What a quinol monooxygenase surface asks of a nanobody

What is the target? It is a putative quinol monooxygenase from Sphingomonas, and the sequence used here may be only one domain of it. The binder is a nanobody, a single-domain antibody. Each design changes one or two residues of the best design so far, called the incumbent. All the structures and outcomes below are computed; none has been measured in an experiment.

Target sequence: MIVITGSVTARAGSIEALRAEGLAHSMRSRAEDGCLSHRCYVDAEAPARLFFYEEWRDMAAVEAHFAHPDTPKVMAAIRNYAVASDGPTLLDATPVIR
Starting nanobody: QVQLQESGGGLVQAGGSLRLSCAASGSISKFYQMDWDRQAPGKQRELVATITSDGKTDYADSVKGRFTISRDNAKNTVYLQMNSLKPEDTAVYYCNAMKRIYPNVYAFYWGQGTQVTVSS

This is the structural model for those sequences.
Amino acid sequence: MIVITGSVTARAGSIEALRAEGLAHSMRSRAEDGCLSHRCYVDAEAPARLFFYEEWRDMAAVEAHFAHPDTPKVMAAIRNYAVASDGPTLLDATPVIR
Amino acid sequence: QVQLQESGGGLVQAGGSLRLSCAASGSISKFYQMDWDRQAPGKQRELVATITSDGKTDYADSVKGRFTISRDNAKNTVYLQMNSLKPEDTAVYYCNAMKRIYPNVYAFYWGQGTQVTVSS
Repeated sequence: MIVITGSVTARAGSIEALRAEGLAHSMRSRAEDGCLSHRCYVDAEAPARLFFYEEWRDMAAVEAHFAHPDTPKVMAAIRNYAVASDGPTLLDATPVIR
Repeated sequence: QVQLQESGGGLVQAGGSLRLSCAASGSISKFYQMDWDRQAPGKQRELVATITSDGKTDYADSVKGRFTISRDNAKNTVYLQMNSLKPEDTAVYYCNAMKRIYPNVYAFYWGQGTQVTVSS
């Protein structure tokens, strides 16, 4: 299983636009083959910061996700609305429990 | 983790020149694209100039013929040469970068900005 994490911090005046694209990106991504989960969270201590947590079946599913025609849409939103970002970080993960 | 730091801003008379520098804490040869943006008080941030890793440049219409973007990979620095400055060029200027992780996936980096003030 591949875990992807990342965060983006919105520019003042762009918080709602970045959140809307983050939500749309997660909703679109959950329909992709090999997506086990994809969610966008607001940081409770930093309301302008979004955190993405994603679980993918394998690296082939991740590569298809990165090549998806809608991927440039979220990249453009980050470029236009953010002032900071971390990741994406890709982890090869095995659940210890379950 | 790459950090970007702008410098070279200041107060200049209309018709004057300034050179902005954007120093990176790591190699800029790995960046797909580097940009200069600006934001004037009460206005939206606008793209001013771009330079790609292969040296292709593009400019906003408002600065064409007056501004020149360049890069020095050995010094990990991007420059903006600003000539024939006008009061409407007054803004905070930001350096930005994109590193390609995958064909459609980028890491983005933003500088803190440097103030340029053009007096009449």

Where does the nanobody sit? Numbering runs sequentially along each chain, not by an antibody scheme. The site combines target helix residues (M59, E63, F66, T71, M75, I78, R79), a strand (V83 to D86) and loop residues (R11, A82, G87, P88). It is largely greasy, with charge at E63, R79, D86 and R11. In the starting model, the binder's CDR3 does most of the work: I101 rests on P88, Y102 on E63 and F66, V105 on F66 and M75, Y106 on M75, and F108 on M75, I78 and R79. D35 in CDR1 forms a salt bridge with R79, and framework W110 covers I78 and the strand.

1. Should the Y102K and N104D design, with both changes in CDR3, be considered a downgrade from the incumbent? Yes, a large one by prediction, and the incumbent stays. Y102 had lain against the target's E63 and F66, while N104 made only glancing contact nearby. The model cannot place either new side chain with confidence. Losing the aromatic ring beside F66 may be part of the reason, but the two changes cannot be separated.

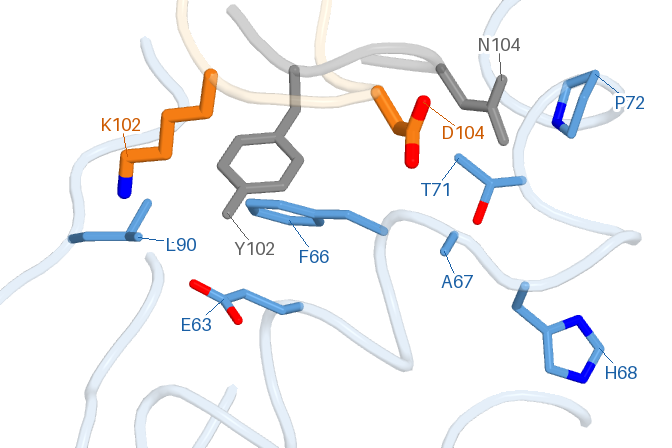
Close-up of Y102K and N104D laid onto the earlier design's pose, with the old side chains gray, the new ones orange and target residues, including E63, F66 and A67, blue. The close-ups each come from a single predicted structure, whose polar contacts are dashed; the text follows the consensus of the predictions, so the two can differ.

2. Do I101L and A107K, both in CDR3, leave the target bound more firmly than the incumbent does? Yes, more firmly, the model predicts, and this design becomes the incumbent. L101 keeps the contact with the target's P88. A107 had only grazed G87, whereas the side chain of K107 hydrogen-bonds to S85 and to the backbone of S85 and G87. Y102 loses its contact with E63. A long polar side chain plausibly suits this edge, though the changes arrived together.

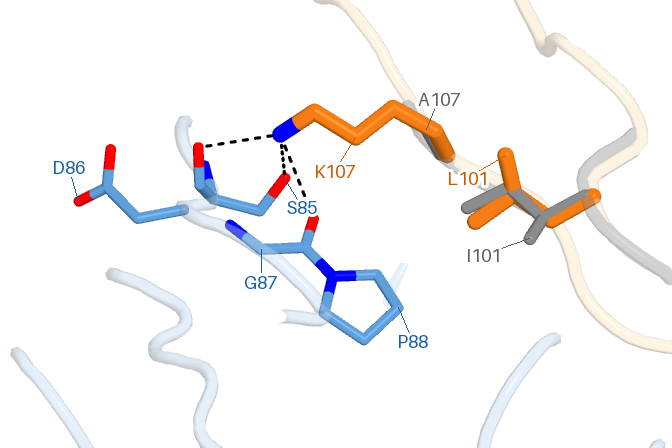
Close-up of I101L and A107K beside target residues S85, D86, G87 and P88.

3. Would the F108I design, changed near the end of CDR3, bind the target less well than the incumbent? Yes, less well, according to the prediction, so the incumbent stays. F108 had covered the target's M75, I78 and R79; I108 keeps only R79, and neighboring V105 loses M75 as well. The likely reason is size: isoleucine is smaller than phenylalanine and lacks its flat ring.

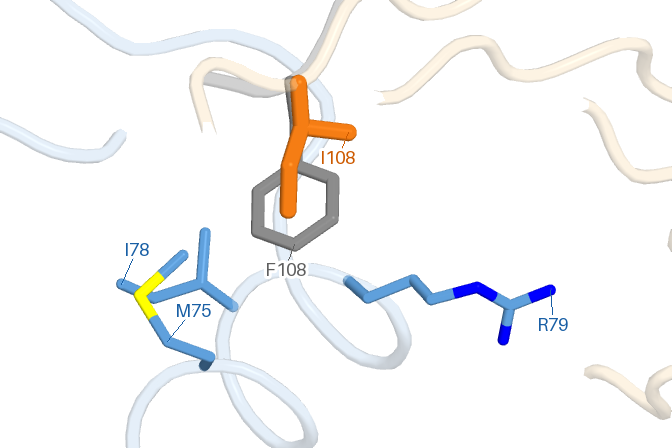
Close-up of F108I beside target residues M75, I78 and R79.

4. Is there any binding benefit from Y102F together with F108E, both in CDR3? None; the pair is predicted to be a serious liability, and the incumbent stays. Y102 had rested on the target's F66, and F108 on M75, I78 and R79. Neither replacement is placed reliably by the model. A negative charge beside greasy M75 and I78 is a plausible culprit, but the design does not isolate it from Y102F.

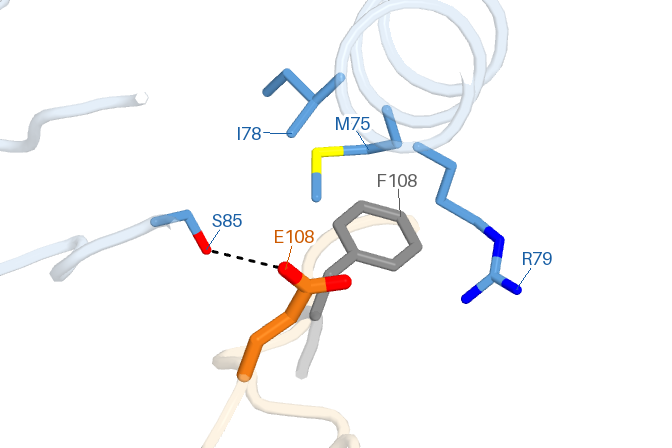
Close-up of F108E beside target residues M75, I78, R79 and S85.

5. Should the N96Q and V105Y design, again changed in CDR3, be considered a downgrade? No, an upgrade by prediction, and it becomes the incumbent. N96 had only brushed the target's R79; Q96 lies against it and hydrogen-bonds to it. Y105 keeps V105's contacts with F66 and M75 and adds P88. K107 gives up its bond to the backbone of S85. Both new side chains are larger and cover more of the target, which may explain the gain, though neither can claim it alone.

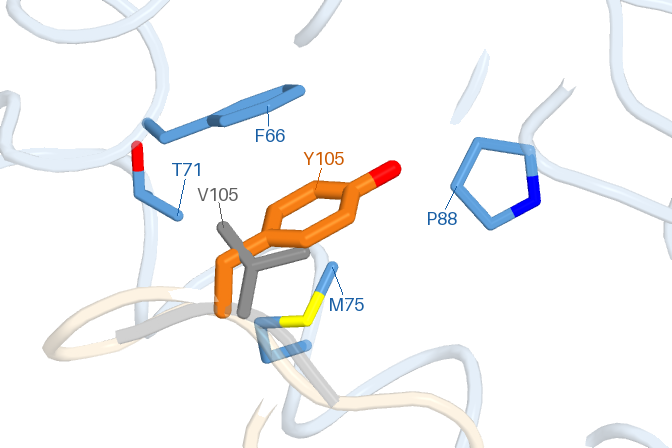
Close-up of V105Y beside target residues F66, T71, M75 and P88.

6. Does Y106D, in CDR3, leave the target bound more firmly than the incumbent does? No, less firmly, the model predicts, and the incumbent stays. Y106 had lain against the target's M75, and D106 hardly reaches it. Q96 also loses its hydrogen bond to R79. N104 gains contact with A67, including a bond to its backbone, without rescuing the design. A small, charged side chain is probably a poor partner for greasy methionine.

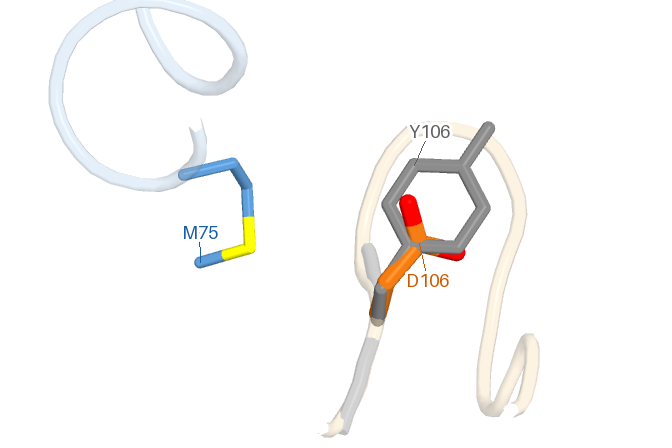
Close-up of Y106D beside target residue M75.

7. Would the M98F and Y105V design, with both changes in CDR3, bind the target less well? Yes, far less well in the prediction, so the incumbent stays. F98 now rests on the target's R79, which M98 had scarcely met. V105 keeps F66 and M75 but loses P88. Q96 and K107 even gain hydrogen bonds to the backbone of R79 and S85. The lost P88 contact seems too small to account for so large a fall, and the contacts offer no better explanation.

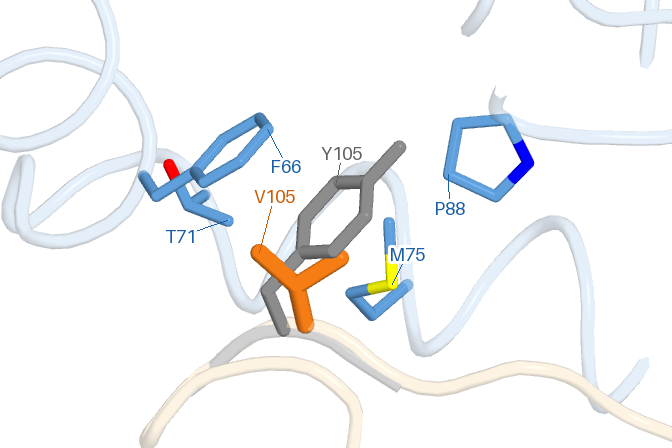
Close-up of Y105V beside target residues F66, T71, M75 and P88.

8. Is there any binding benefit from Y106R in CDR3? None; it is a predicted liability, and the incumbent stays. R106 still touches the target's M75, as Y106 did, and N104 again picks up A67. The contact list therefore does not show the loss. One inference is that a charged side chain suits M75 less well than an aromatic ring.

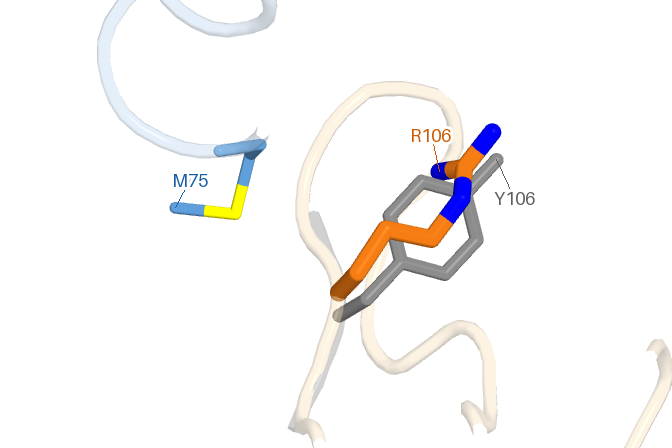
Close-up of Y106R beside target residue M75.

9. Should the design with D35L in CDR1 and Y105T in CDR3 be considered a downgrade? Yes, a downgrade by prediction, and the incumbent stays. D35 had formed a salt bridge with the target's R79, which uncharged L35 cannot do. T105 hydrogen-bonds to the backbone of F66 but loses M75 and P88. Q96 also drops its contact with R79, and W110 its bond to that residue's backbone. New bonds from N104 to F66 and A67 do not make up for this. How the blame divides is unknown.

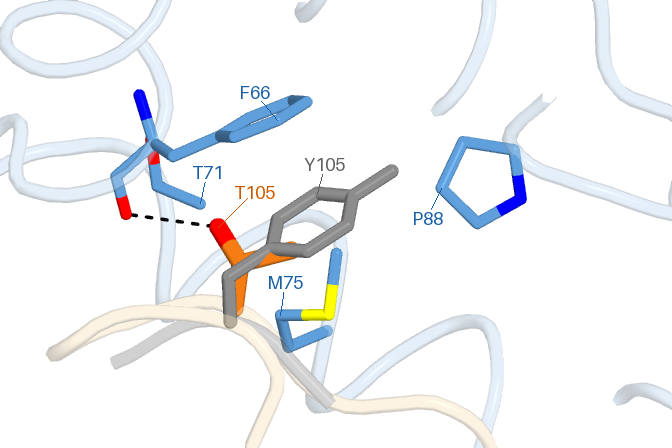
Close-up of Y105T beside target residues F66, T71, M75 and P88.

10. Do Y102P and P103F, neighbors in CDR3, leave the target bound more firmly? No, much less firmly, the model predicts, and the incumbent stays. Y102 had covered the target's E63 and F66; P102 holds no lasting contact. F103 takes over both of those residues and adds M59, where P103 had merely skimmed the surface. An aromatic ring in this area is evidently not enough by itself, and the contacts do not say why.

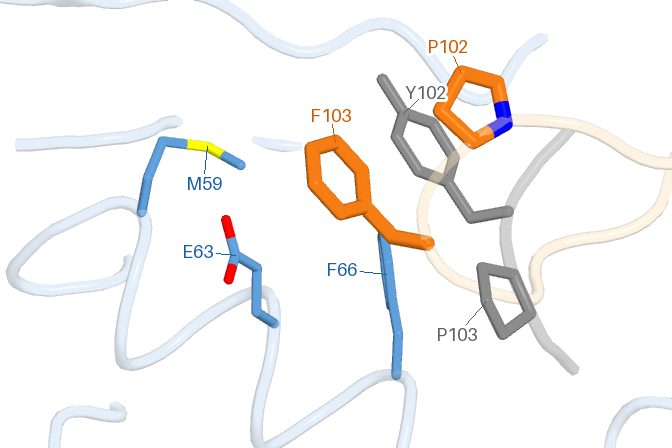
Close-up of Y102P and P103F, with the old binder laid onto the new pose, beside target residues M59, E63 and F66.

11. Would the design with D35N in CDR1 and L101W in CDR3 bind the target less well than the incumbent? Yes, less well, by prediction, so the incumbent stays. W101 keeps L101's contact with the target's P88. N35, however, only grazes R79, where D35 had a salt bridge. The probable reason is charge, since asparagine is neutral, though L101W cannot be ruled out.

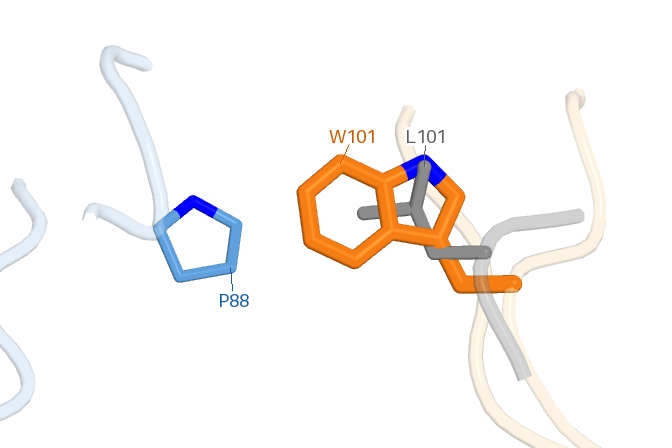
Close-up of L101W beside target residue P88.

12. Is there any binding benefit from Q96L in CDR3? Yes, a predicted benefit, and this design becomes the incumbent. Q96 had both lain against the target's R79 and hydrogen-bonded to it; L96 keeps the first contact and gives up the second. The contacts alone would not have forecast a gain. Perhaps a greasy side chain is simply easier to bury here than a polar one.

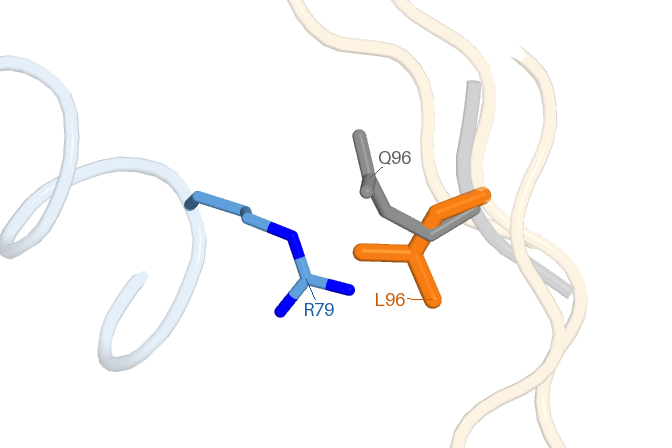
Close-up of Q96L beside target residue R79.

13. Should the Y102D and Y106R design, both in CDR3, be considered a downgrade? Yes, the prediction says so, and the incumbent stays. D102 still meets the target's F66 but loses E63, whose negative charge it shares. R106 keeps M75, yet Y106R alone also lowered the prediction in an earlier background. How much Y102D adds is unclear.

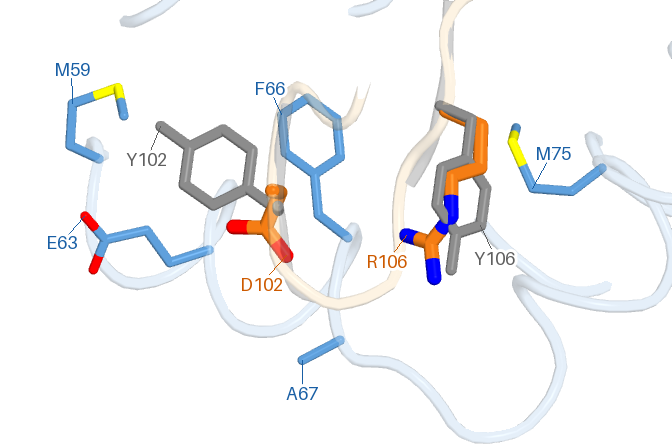
Close-up of Y102D and Y106R beside target residues M59, E63, F66, A67 and M75.

14. Does D35Y in CDR1 with Y102N in CDR3 leave the target bound more firmly? No, far less firmly, the model predicts, and the incumbent stays. Y35 rests on the target's R79 but cannot replace D35's salt bridge. N102 keeps F66 and loses E63. N104 gains a bond to the backbone of A67 and contact with T71, to no avail. Lost charge at 35 and a lost ring at 102 could each contribute.

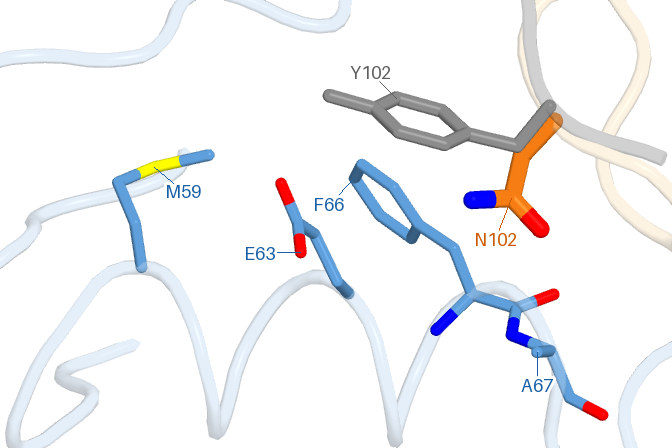
Close-up of Y102N beside target residues M59, E63, F66 and A67.

15. Would the design with D58K in CDR2 and L96N in CDR3 bind the target less well? Yes, less well, by prediction, so the incumbent stays. Position 58 has no lasting contact with the target before or after. L96 had lain against R79, and the shorter, polar N96 scarcely meets it. The contacts therefore point to position 96, without fully clearing D58K.

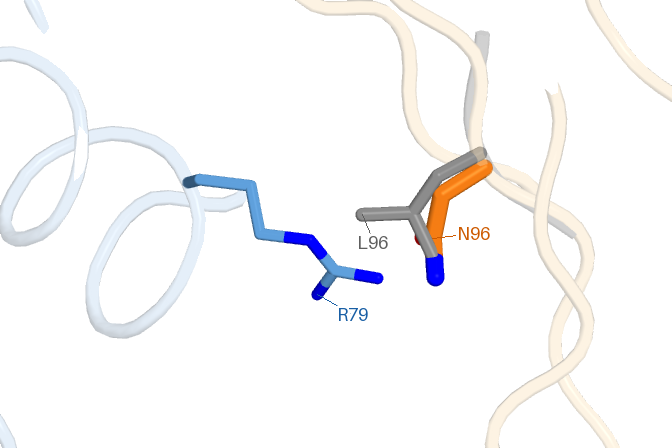
Close-up of L96N beside target residue R79.

16. Is there any binding benefit from N104Q with Y106F, both in CDR3? No benefit and no harm; the design is predicted to be about level, and the incumbent stays. Q104 hydrogen-bonds to the backbone of the target's F66, A67 and H68 and rests on A67 and P72, far more than N104 managed. F106 keeps Y106's contact with M75. The added bonds bring no visible gain, perhaps because polar groups give up water to form them.

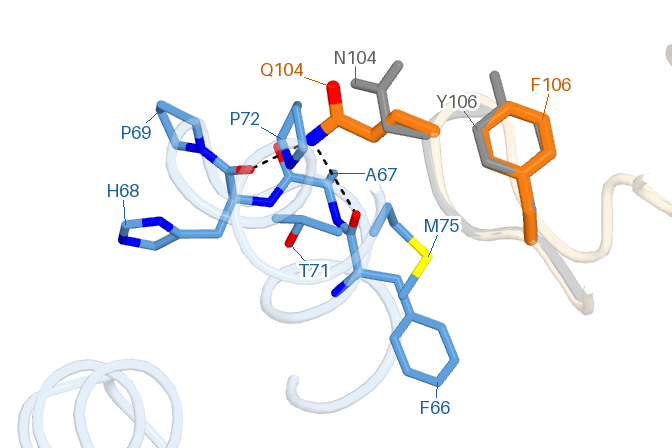
Close-up of N104Q and Y106F beside target residues F66, A67, H68, P69, T71, P72 and M75.

Which design is the best overall? It is the one that gained Q96L, and it is predicted to be far better than the start. It differs from the starting nanobody by N96L, I101L, V105Y and A107K, and its modelled interface is confident.

Best design: QVQLQESGGGLVQAGGSLRLSCAASGSISKFYQMDWDRQAPGKQRELVATITSDGKTDYADSVKGRFTISRDNAKNTVYLQMNSLKPEDTAVYYCLAMKRLYPNYYKFYWGQGTQVTVSS

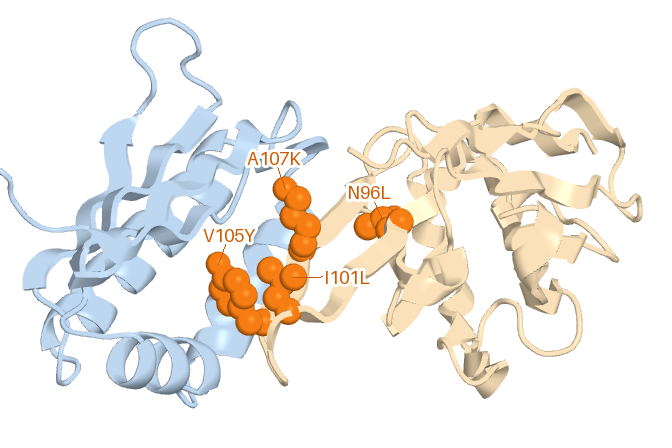
The whole final complex, with the target pale blue, the binder pale orange and the side chains that differ from the start shown as orange spheres.

What, then, does this target want from a binder? The predictions favor a greasy, largely aromatic CDR3, with charge kept to a few places.

For the target's F66, M75 and P88, they favor tyrosine at 105; valine and threonine reach less and appear in weaker designs, though always beside another change. At 106, facing M75, an aromatic ring looks best: aspartate and arginine each do worse alone, while phenylalanine appears in a design that holds level. At 108, phenylalanine covers M75, I78 and R79 better than isoleucine, and glutamate is best avoided.

At 102, tyrosine serves E63 and F66. Every design that replaces it is predicted to be worse, but never with that change alone. At 101, leucine, isoleucine and tryptophan all reach P88, so contact does not separate them.

R79 wants an acid at 35: leucine, asparagine and tyrosine all lose the salt bridge, again in paired changes. It also favors a side chain at 96 long enough to lie along it, with leucine ahead of glutamine. Lysine at 107 suits S85 and G87, though it arrived together with I101L.

The main things to avoid are charge against M75, small side chains where broad ones fit, and counting on extra hydrogen bonds, such as those from position 104, to improve binding.